Nanobody substitutions against a helix-turn-helix transcriptional regulator

The target is a helix-turn-helix transcriptional regulator from Sphingomonadales, or possibly one domain of it: MNADWMRTIERAELREGGKLFLLWSDGTAAELEAPSAKGPVTLGEWGHSLEWADGTELGADSLWLETLTAIGRDDARQFLQWRLANGLSLARAADELGLSRRTVAYYSNGTRPVPKAILLACKGWDASHPKRKAA

The starting nanobody, numbered sequentially along its chain, is: DVQLQESGGGLVQAGGSLRLSCAASGSSSSLLVMGWWRQAPGKEREFVARIDVDDETLLADSVKGRFTISIDSAENTLALQMNRLKPEDTAVYYCFALEDGIYWGQGTQVTVSS

This is the structural model for those sequences.
Amino acid sequence: MNADWMRTIERAELREGGKLFLLWSDGTAAELEAPSAKGPVTLGEWGHSLEWADGTELGADSLWLETLTAIGRDDARQFLQWRLANGLSLARAADELGLSRRTVAYYSNGTRPVPKAILLACKGWDASHPKRKAA
Amino acid sequence: DVQLQESGGGLVQAGGSLRLSCAASGSSSSLLVMGWWRQAPGKEREFVARIDVDDETLLADSVKGRFTISIDSAENTLALQMNRLKPEDTAVYYCFALEDGIYWGQGTQVTVSS
């Protein structure tokens, strides 16, 4: 799966209390719990990851999912995580759910609230497609 | 591919106003978010404002109440109205658009003299 990785990390800062501040390319900002990695953090190439001096690396896709939860958008996190975990493109997810591609894009990038019915449909889809699906 | 072209930059006195525009081409009106970042010499880039297709906006605290962002979806043209400009607003302003990835313009210079 090559995710439609729509956002990159613009800035990351370790803060007091074990917090990690992130500023995303679309202006979204969040504070997350920092990992237990040692040393300063730097941006990976083109903002697609964070790298710590001790060699720890976190990808932007994982950090974006955490960001969605941190900013109160767990609905968007659940939908995006479902799509990525199942290797579904926007078009394929739209076909599977009976939605337009544009609607799936809105849900995936967090632009609109994801209805509970849609989240339940994602869970139902998982139940009929156990075991993961190829990348 | 989305191509972005900024315009409207220039020199203005403190307290004055400017209106930036960003024209998008190469898109079939599927842009999900458009917005602005800025960068002053020797400083990190700073988020300014964004707007989505439902006209929901986000502005940086430093520009709230002074800047207004809007989009003309019929022409895929983004505007940033900048009022009560301060010398601290001096920067190159970059337009961005989010579709299947993030796209950037070349930048337009805004200079605010005291």

All structures and changes in binding described here are computed predictions, not measurements.

Trial 1. The binder carrying V53Y in CDR2 and L98Y in CDR3 is predicted to underperform the starting design, which serves as the first reference. Both substitutions put a large aromatic ring in place of an aliphatic side chain. Neither design settles into a reliable pose on the target, so there are no contacts to explain the decline, and it cannot be assigned to either tyrosine. Both are dropped.

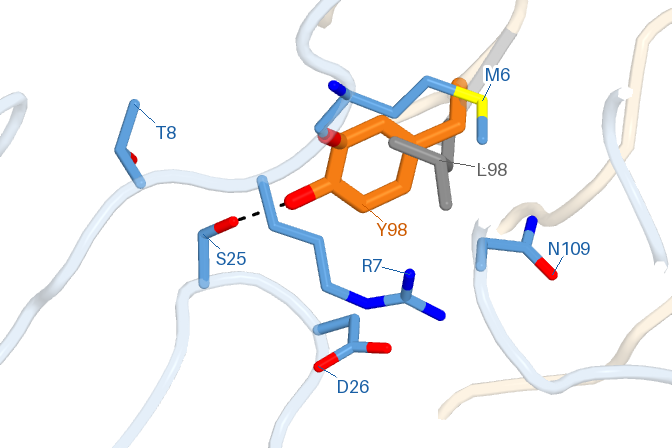
L98Y near target M6, R7, D26 and N109, with the old side chain in gray, the new one in orange and target residues in blue. These views use one predicted model apiece and draw its polar contacts as dashes; the text goes by what most predictions agree on, which may be fewer bonds.

Trial 2. L32V, in CDR1, is flagged for a predicted gain in affinity. The complex now has a well-defined pose, in which V32 rests against A105, Y106 and N109 on a target helix. Valine is one carbon shorter than leucine and may let the loop sit closer to that helix, although the leucine design offers no dependable pose for comparison. This variant becomes the reference.

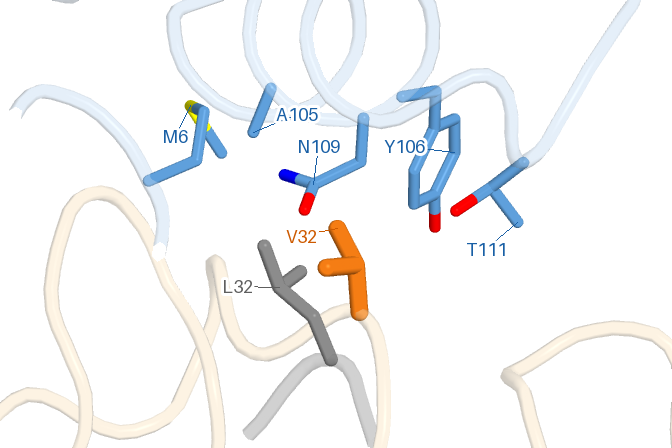
L32V beside target A105, Y106, N109 and T111.

Trial 3. Computed for D100T, in CDR3, is much weaker binding. In the reference, D100 forms a salt bridge with target R83 and lies against target W5 and L90. Threonine has no charge to offer the arginine, and the variant cannot be placed on the target with confidence. The ion pair probably helps to anchor CDR3, and D100 stays.

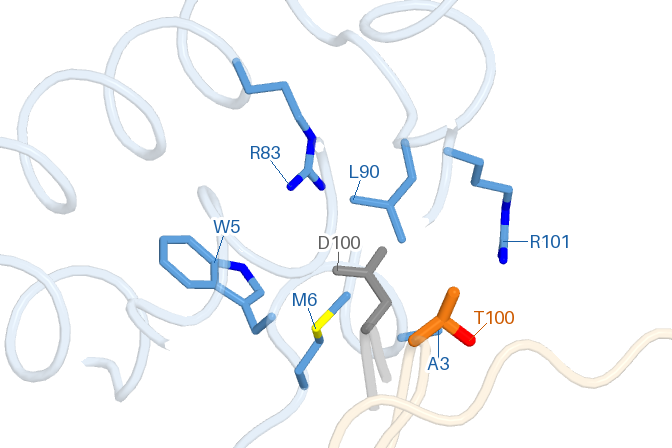
D100T with target W5, R83 and L90.

Trial 4. Predicted affinity following F96Y, at the base of CDR3, turns out far lower. F96 presses against D26 in a target loop, whereas the tyrosine variant has no reliable pose. The only addition is a hydroxyl, which suggests that the ring sits where there is no spare room or no suitable hydrogen-bond partner. Phenylalanine is retained.

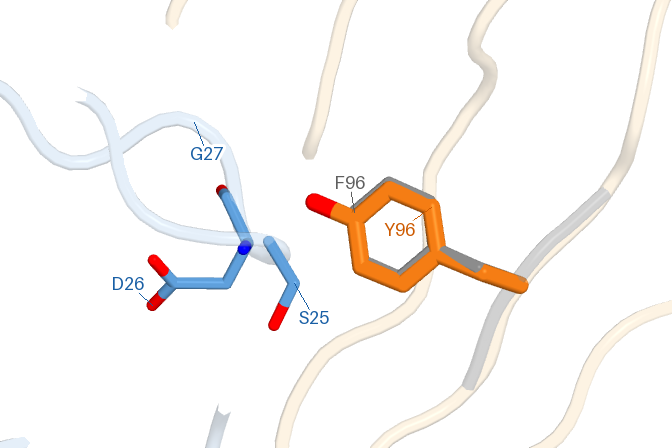
F96Y, laid onto the earlier design's pose, next to target S25, D26 and G27.

Trial 5. The modelled outcome for I102L in CDR3, compared with the reference, is a large loss. Binder I102 leans on target S25, and with leucine the complex no longer has a well-defined arrangement. The two side chains are isomers, so this design appears sensitive to the position of a branch, but one contact does not explain so large an effect. The reference is unchanged.

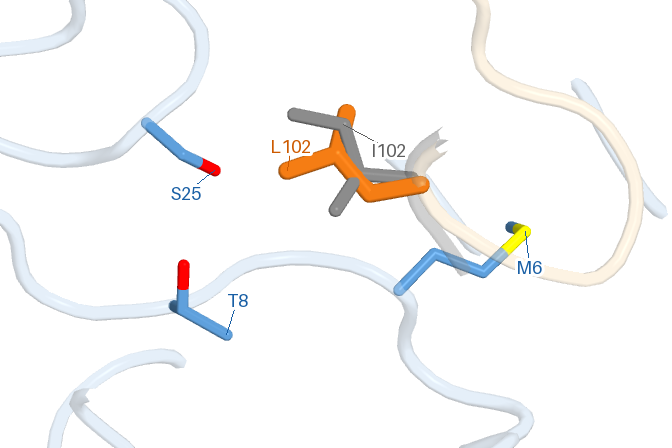
I102L near target M6, T8 and S25.

Trial 6. As for L98I, in CDR3, the binder is predicted to bind far better. Isoleucine lies against target R7 and D26, just as leucine does, so the contacts alone do not account for the gain. Isoleucine branches at the β-carbon, next to the backbone, and may hold the loop in an extended shape that suits this surface. The new reference carries L32V and L98I.

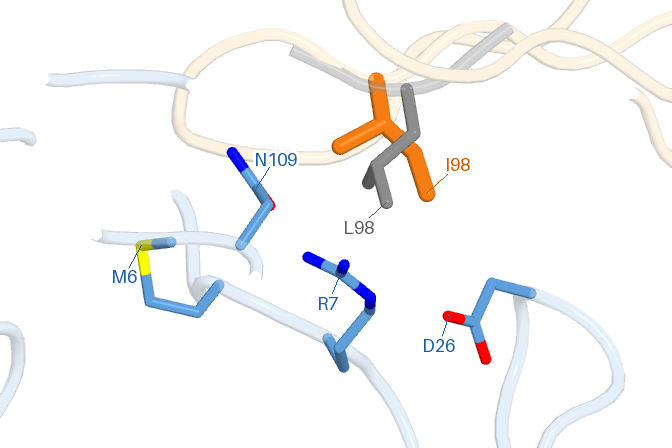
L98I alongside target R7 and D26.

Trial 7. The binder carrying D100E is expected to bind the target less well than the reference. Glutamate keeps both the salt bridge with target R83 and the contact with target L90, and it adds a hydrogen bond to the L90 backbone. Binder S30 also gains a hydrogen bond to target R101. These additions do not explain a decline; the longer, more flexible side chain may simply cost more to hold in place. Together with trial 3, this suggests that both charge and length matter here. Aspartate stays.

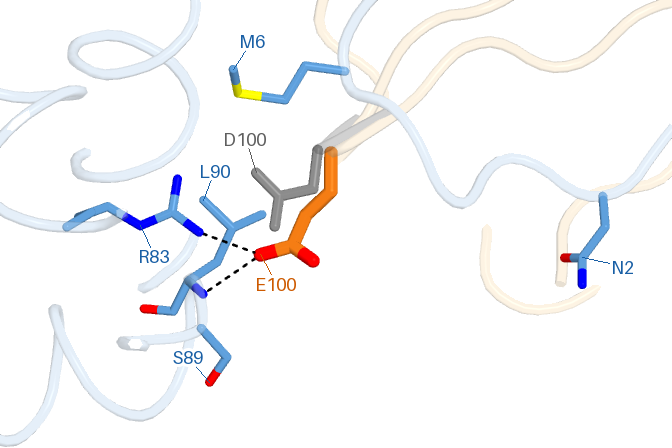
D100E with target R83, S89 and L90.

Trial 8. I98T and G101F, made together in CDR3, are flagged for a predicted rise in affinity. Threonine gives up isoleucine's packing on target R7 and D26 and makes a hydrogen bond to the backbone of target M6, while keeping the β-branch. Binder G101 only grazes target W5 and M6, and F101 does little more, brushing these two and D4.

Elsewhere, binder R50, L58 and E99 gain packing against target D26, G27 and A105 respectively, and binder I102 loses its contact with target S25. The interface seems to settle differently as a whole, and neither substitution can be credited alone. Both enter the reference.

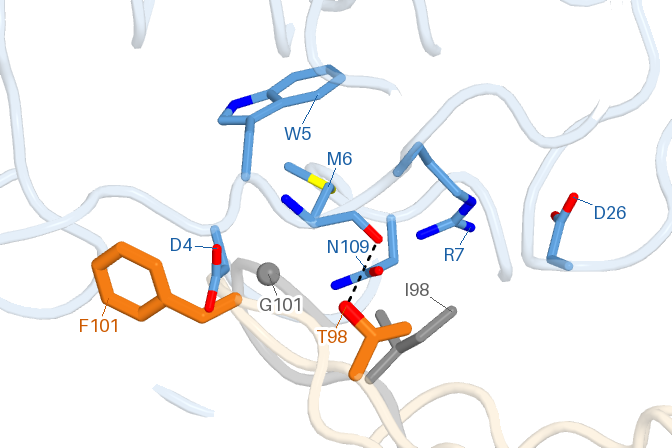
I98T and G101F with target D4, W5, M6, R7 and D26.

Trial 9. For D54L, in CDR2, the computation gives much weaker binding. D54 forms a salt bridge with target R112, and leucine can only rest against that arginine. Binder R50 and L58 lose their packing on target D26 and G27, and binder T98 loses its hydrogen bond to target M6. New contacts arise from the backbone of binder S29 to target R102, and from binder F101 and I102 to target W5 and S25, but they evidently do not compensate. The ion pair may help to position the whole binder, and D54 is kept.

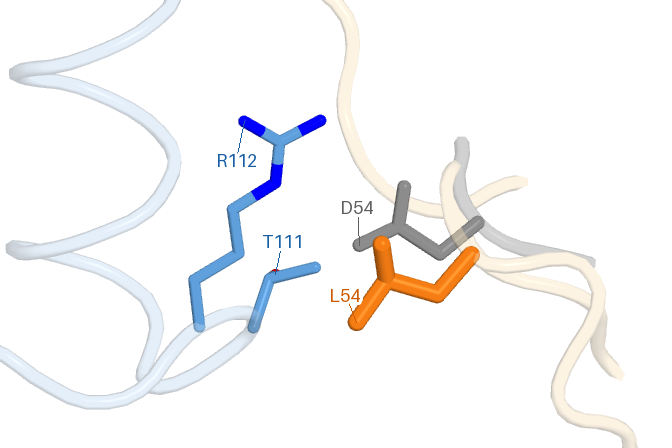
D54L beside target T111 and R112.

Trial 10. After R50I and V53L, both in CDR2, modelled affinity turns out far lower. R50 packs against target D26, forms a salt bridge with it, and hydrogen-bonds to both its backbone and target T28. V53 lies against target Y106. The double variant has no dependable pose. Isoleucine can make none of arginine's polar interactions, which is a plausible cause, but the larger side chain at position 53 may also contribute. Neither substitution is kept.

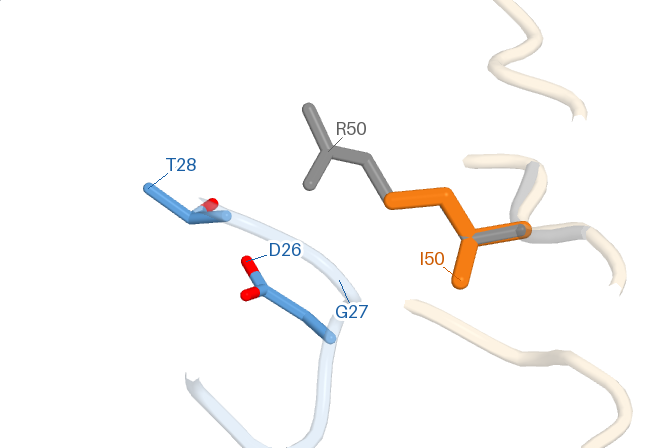
R50I, laid onto the earlier design's pose, near target D26, G27 and T28.

Trial 11. Against the reference, the predicted result of R50K is a large loss. Lysine preserves the positive charge, yet the variant has no reliable pose. The flat guanidinium group of arginine donates hydrogen bonds from several nitrogens, so it can engage target D26 and T28 at once. Lysine's single amino group, on a shorter side chain, probably cannot span the same partners. R50 remains.

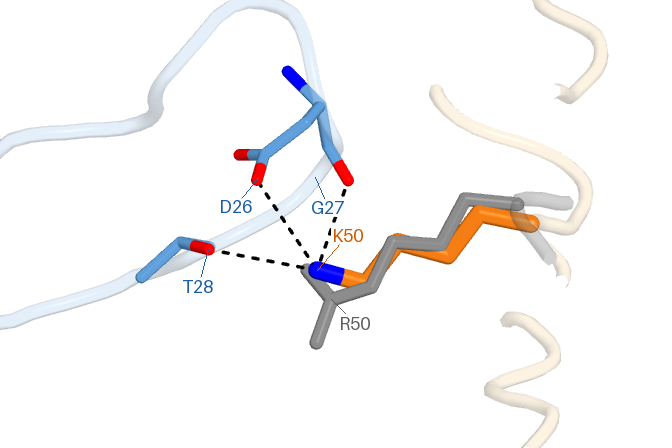
R50K with target D26, G27 and T28.

Trial 12. With D54F, the binder ends up binding far worse in the prediction. The ring packs against target Y106 and R112, but the salt bridge to R112 is gone. The backbone of binder S29 gains a hydrogen bond to target R102, and binder I102 regains target S25. Meanwhile, binder F47 and R50 lose their packing on target D26, and the backbone of binder R45 loses a hydrogen bond to target R11. As in trial 9, nonpolar contact appears to be a poor exchange for the carboxylate, and D54 stays.

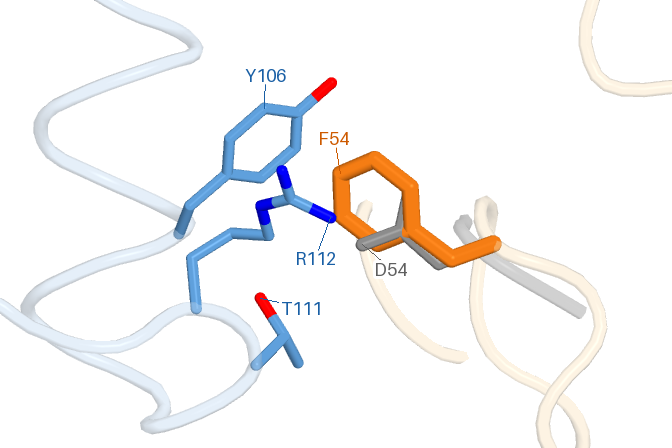
D54F with target Y106, T111 and R112.

Trial 13. The binder carrying I102L, now alongside T98 and F101, is predicted to outperform the reference. Here I102 makes a backbone-to-backbone hydrogen bond with target D4. Leucine preserves that bond and adds packing against target D4, M6 and T8. The same substitution gives a large predicted loss in trial 5, but positions 98 and 101 have since changed, and residue 102 has traded its contact with S25 for one with the target's N-terminal segment. Leucine's shape seems to suit this new setting, and the variant becomes the reference.

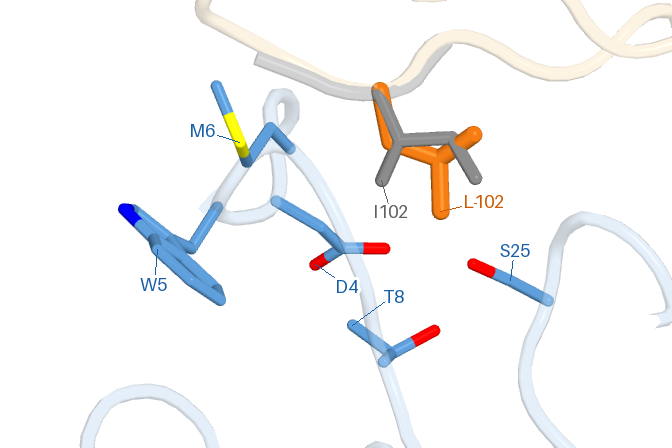
I102L with target D4, M6 and T8.

Trial 14. The flag on V33D, in CDR1, is a large predicted drop in affinity. V33 makes only glancing contact with target R7, D26, N109 and T111, yet with aspartate the complex has no trustworthy pose. A carboxylate here might be repelled by D26, or shielded from water without a well-placed partner despite the nearby R7. A lightly touching residue is therefore not necessarily free to change. Valine is retained.

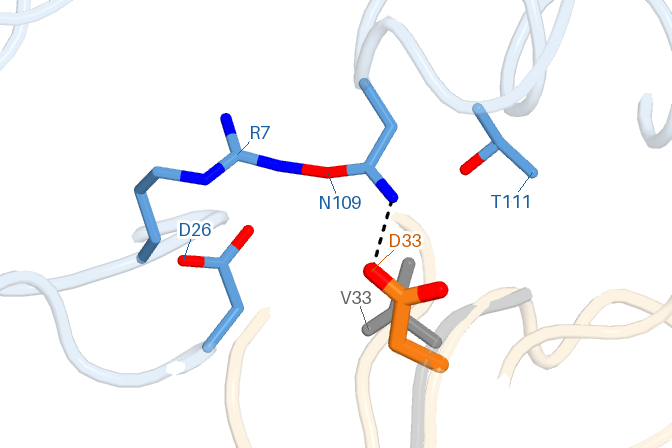
V33D among target R7, D26, N109 and T111.

Trial 15. Weaker binding is computed for F101R, in CDR3. In the reference, F101 rests on target A3, while the arginine packs against target D4 and forms a salt bridge with it. The backbone hydrogen bond from binder L102 moves from target D4 to W5, and binder E99 loses its packing on target L90 and A105, although binder S30 gains a hydrogen bond to target R101. The new ion pair seems to come at the cost of the fit of neighboring CDR3 residues. F101 stays.

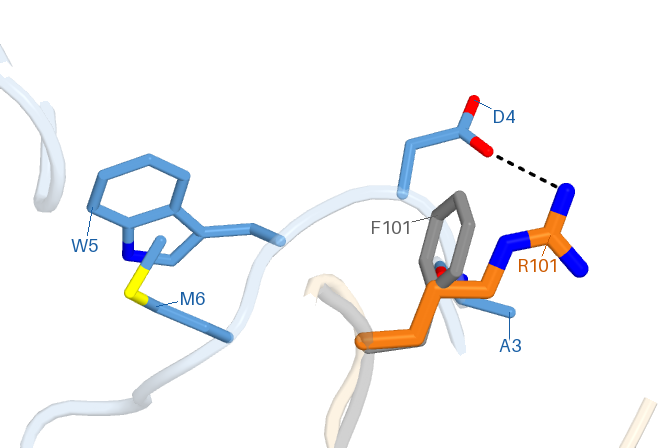
F101R near target A3, D4, W5 and M6.

The best design overall is that of trial 13, with L32V, L98T, G101F and I102L relative to the start. It has a confidently modelled interface and is predicted to bind far better than the starting nanobody.

Its sequence is: DVQLQESGGGLVQAGGSLRLSCAASGSSSSLVVMGWWRQAPGKEREFVARIDVDDETLLADSVKGRFTISIDSAENTLALQMNRLKPEDTAVYYCFATEDFLYWGQGTQVTVSS

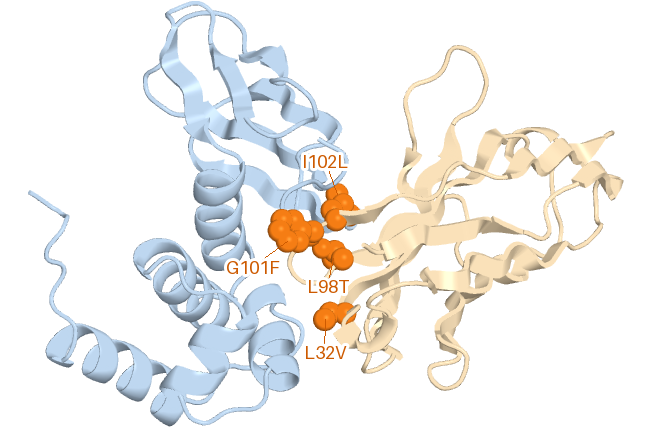
The whole final complex, with the target in pale blue, the binder in pale orange and the side chains that differ from the start as orange spheres.

Against this target, the predictions favor particular charged side chains at three binder positions: arginine at 50 for target D26 and T28, aspartate at 54 for target R112, and aspartate at 100 for target R83. Binder E99 adds a salt bridge to target R101. The framework also contributes, with E44 and R45 pairing with target R11 and E10, W37 lying on target E10, L23 and S25, and F47 on target D26 and G27. These five binder residues are untested by substitution.

Around the ion pairs, the predictions favor a compact valine at 32 against the target helix bearing A105, Y106 and N109, valine at 33, and phenylalanine at 96 against target D26. Position 98 does best with a β-branched residue. Threonine there, together with F101 and L102, engages the target's N-terminal segment, and leucine at 102 is favored only in that company.

The changes to avoid, by these predictions, are hydrophobic residues at 54, lysine at 50, threonine or glutamate at 100, tyrosine at 96, aspartate at 33 and arginine at 101. Preserving a charge or adding a contact does not by itself improve predicted binding; the side chain appears also to need the length and shape that leave its neighbors in place.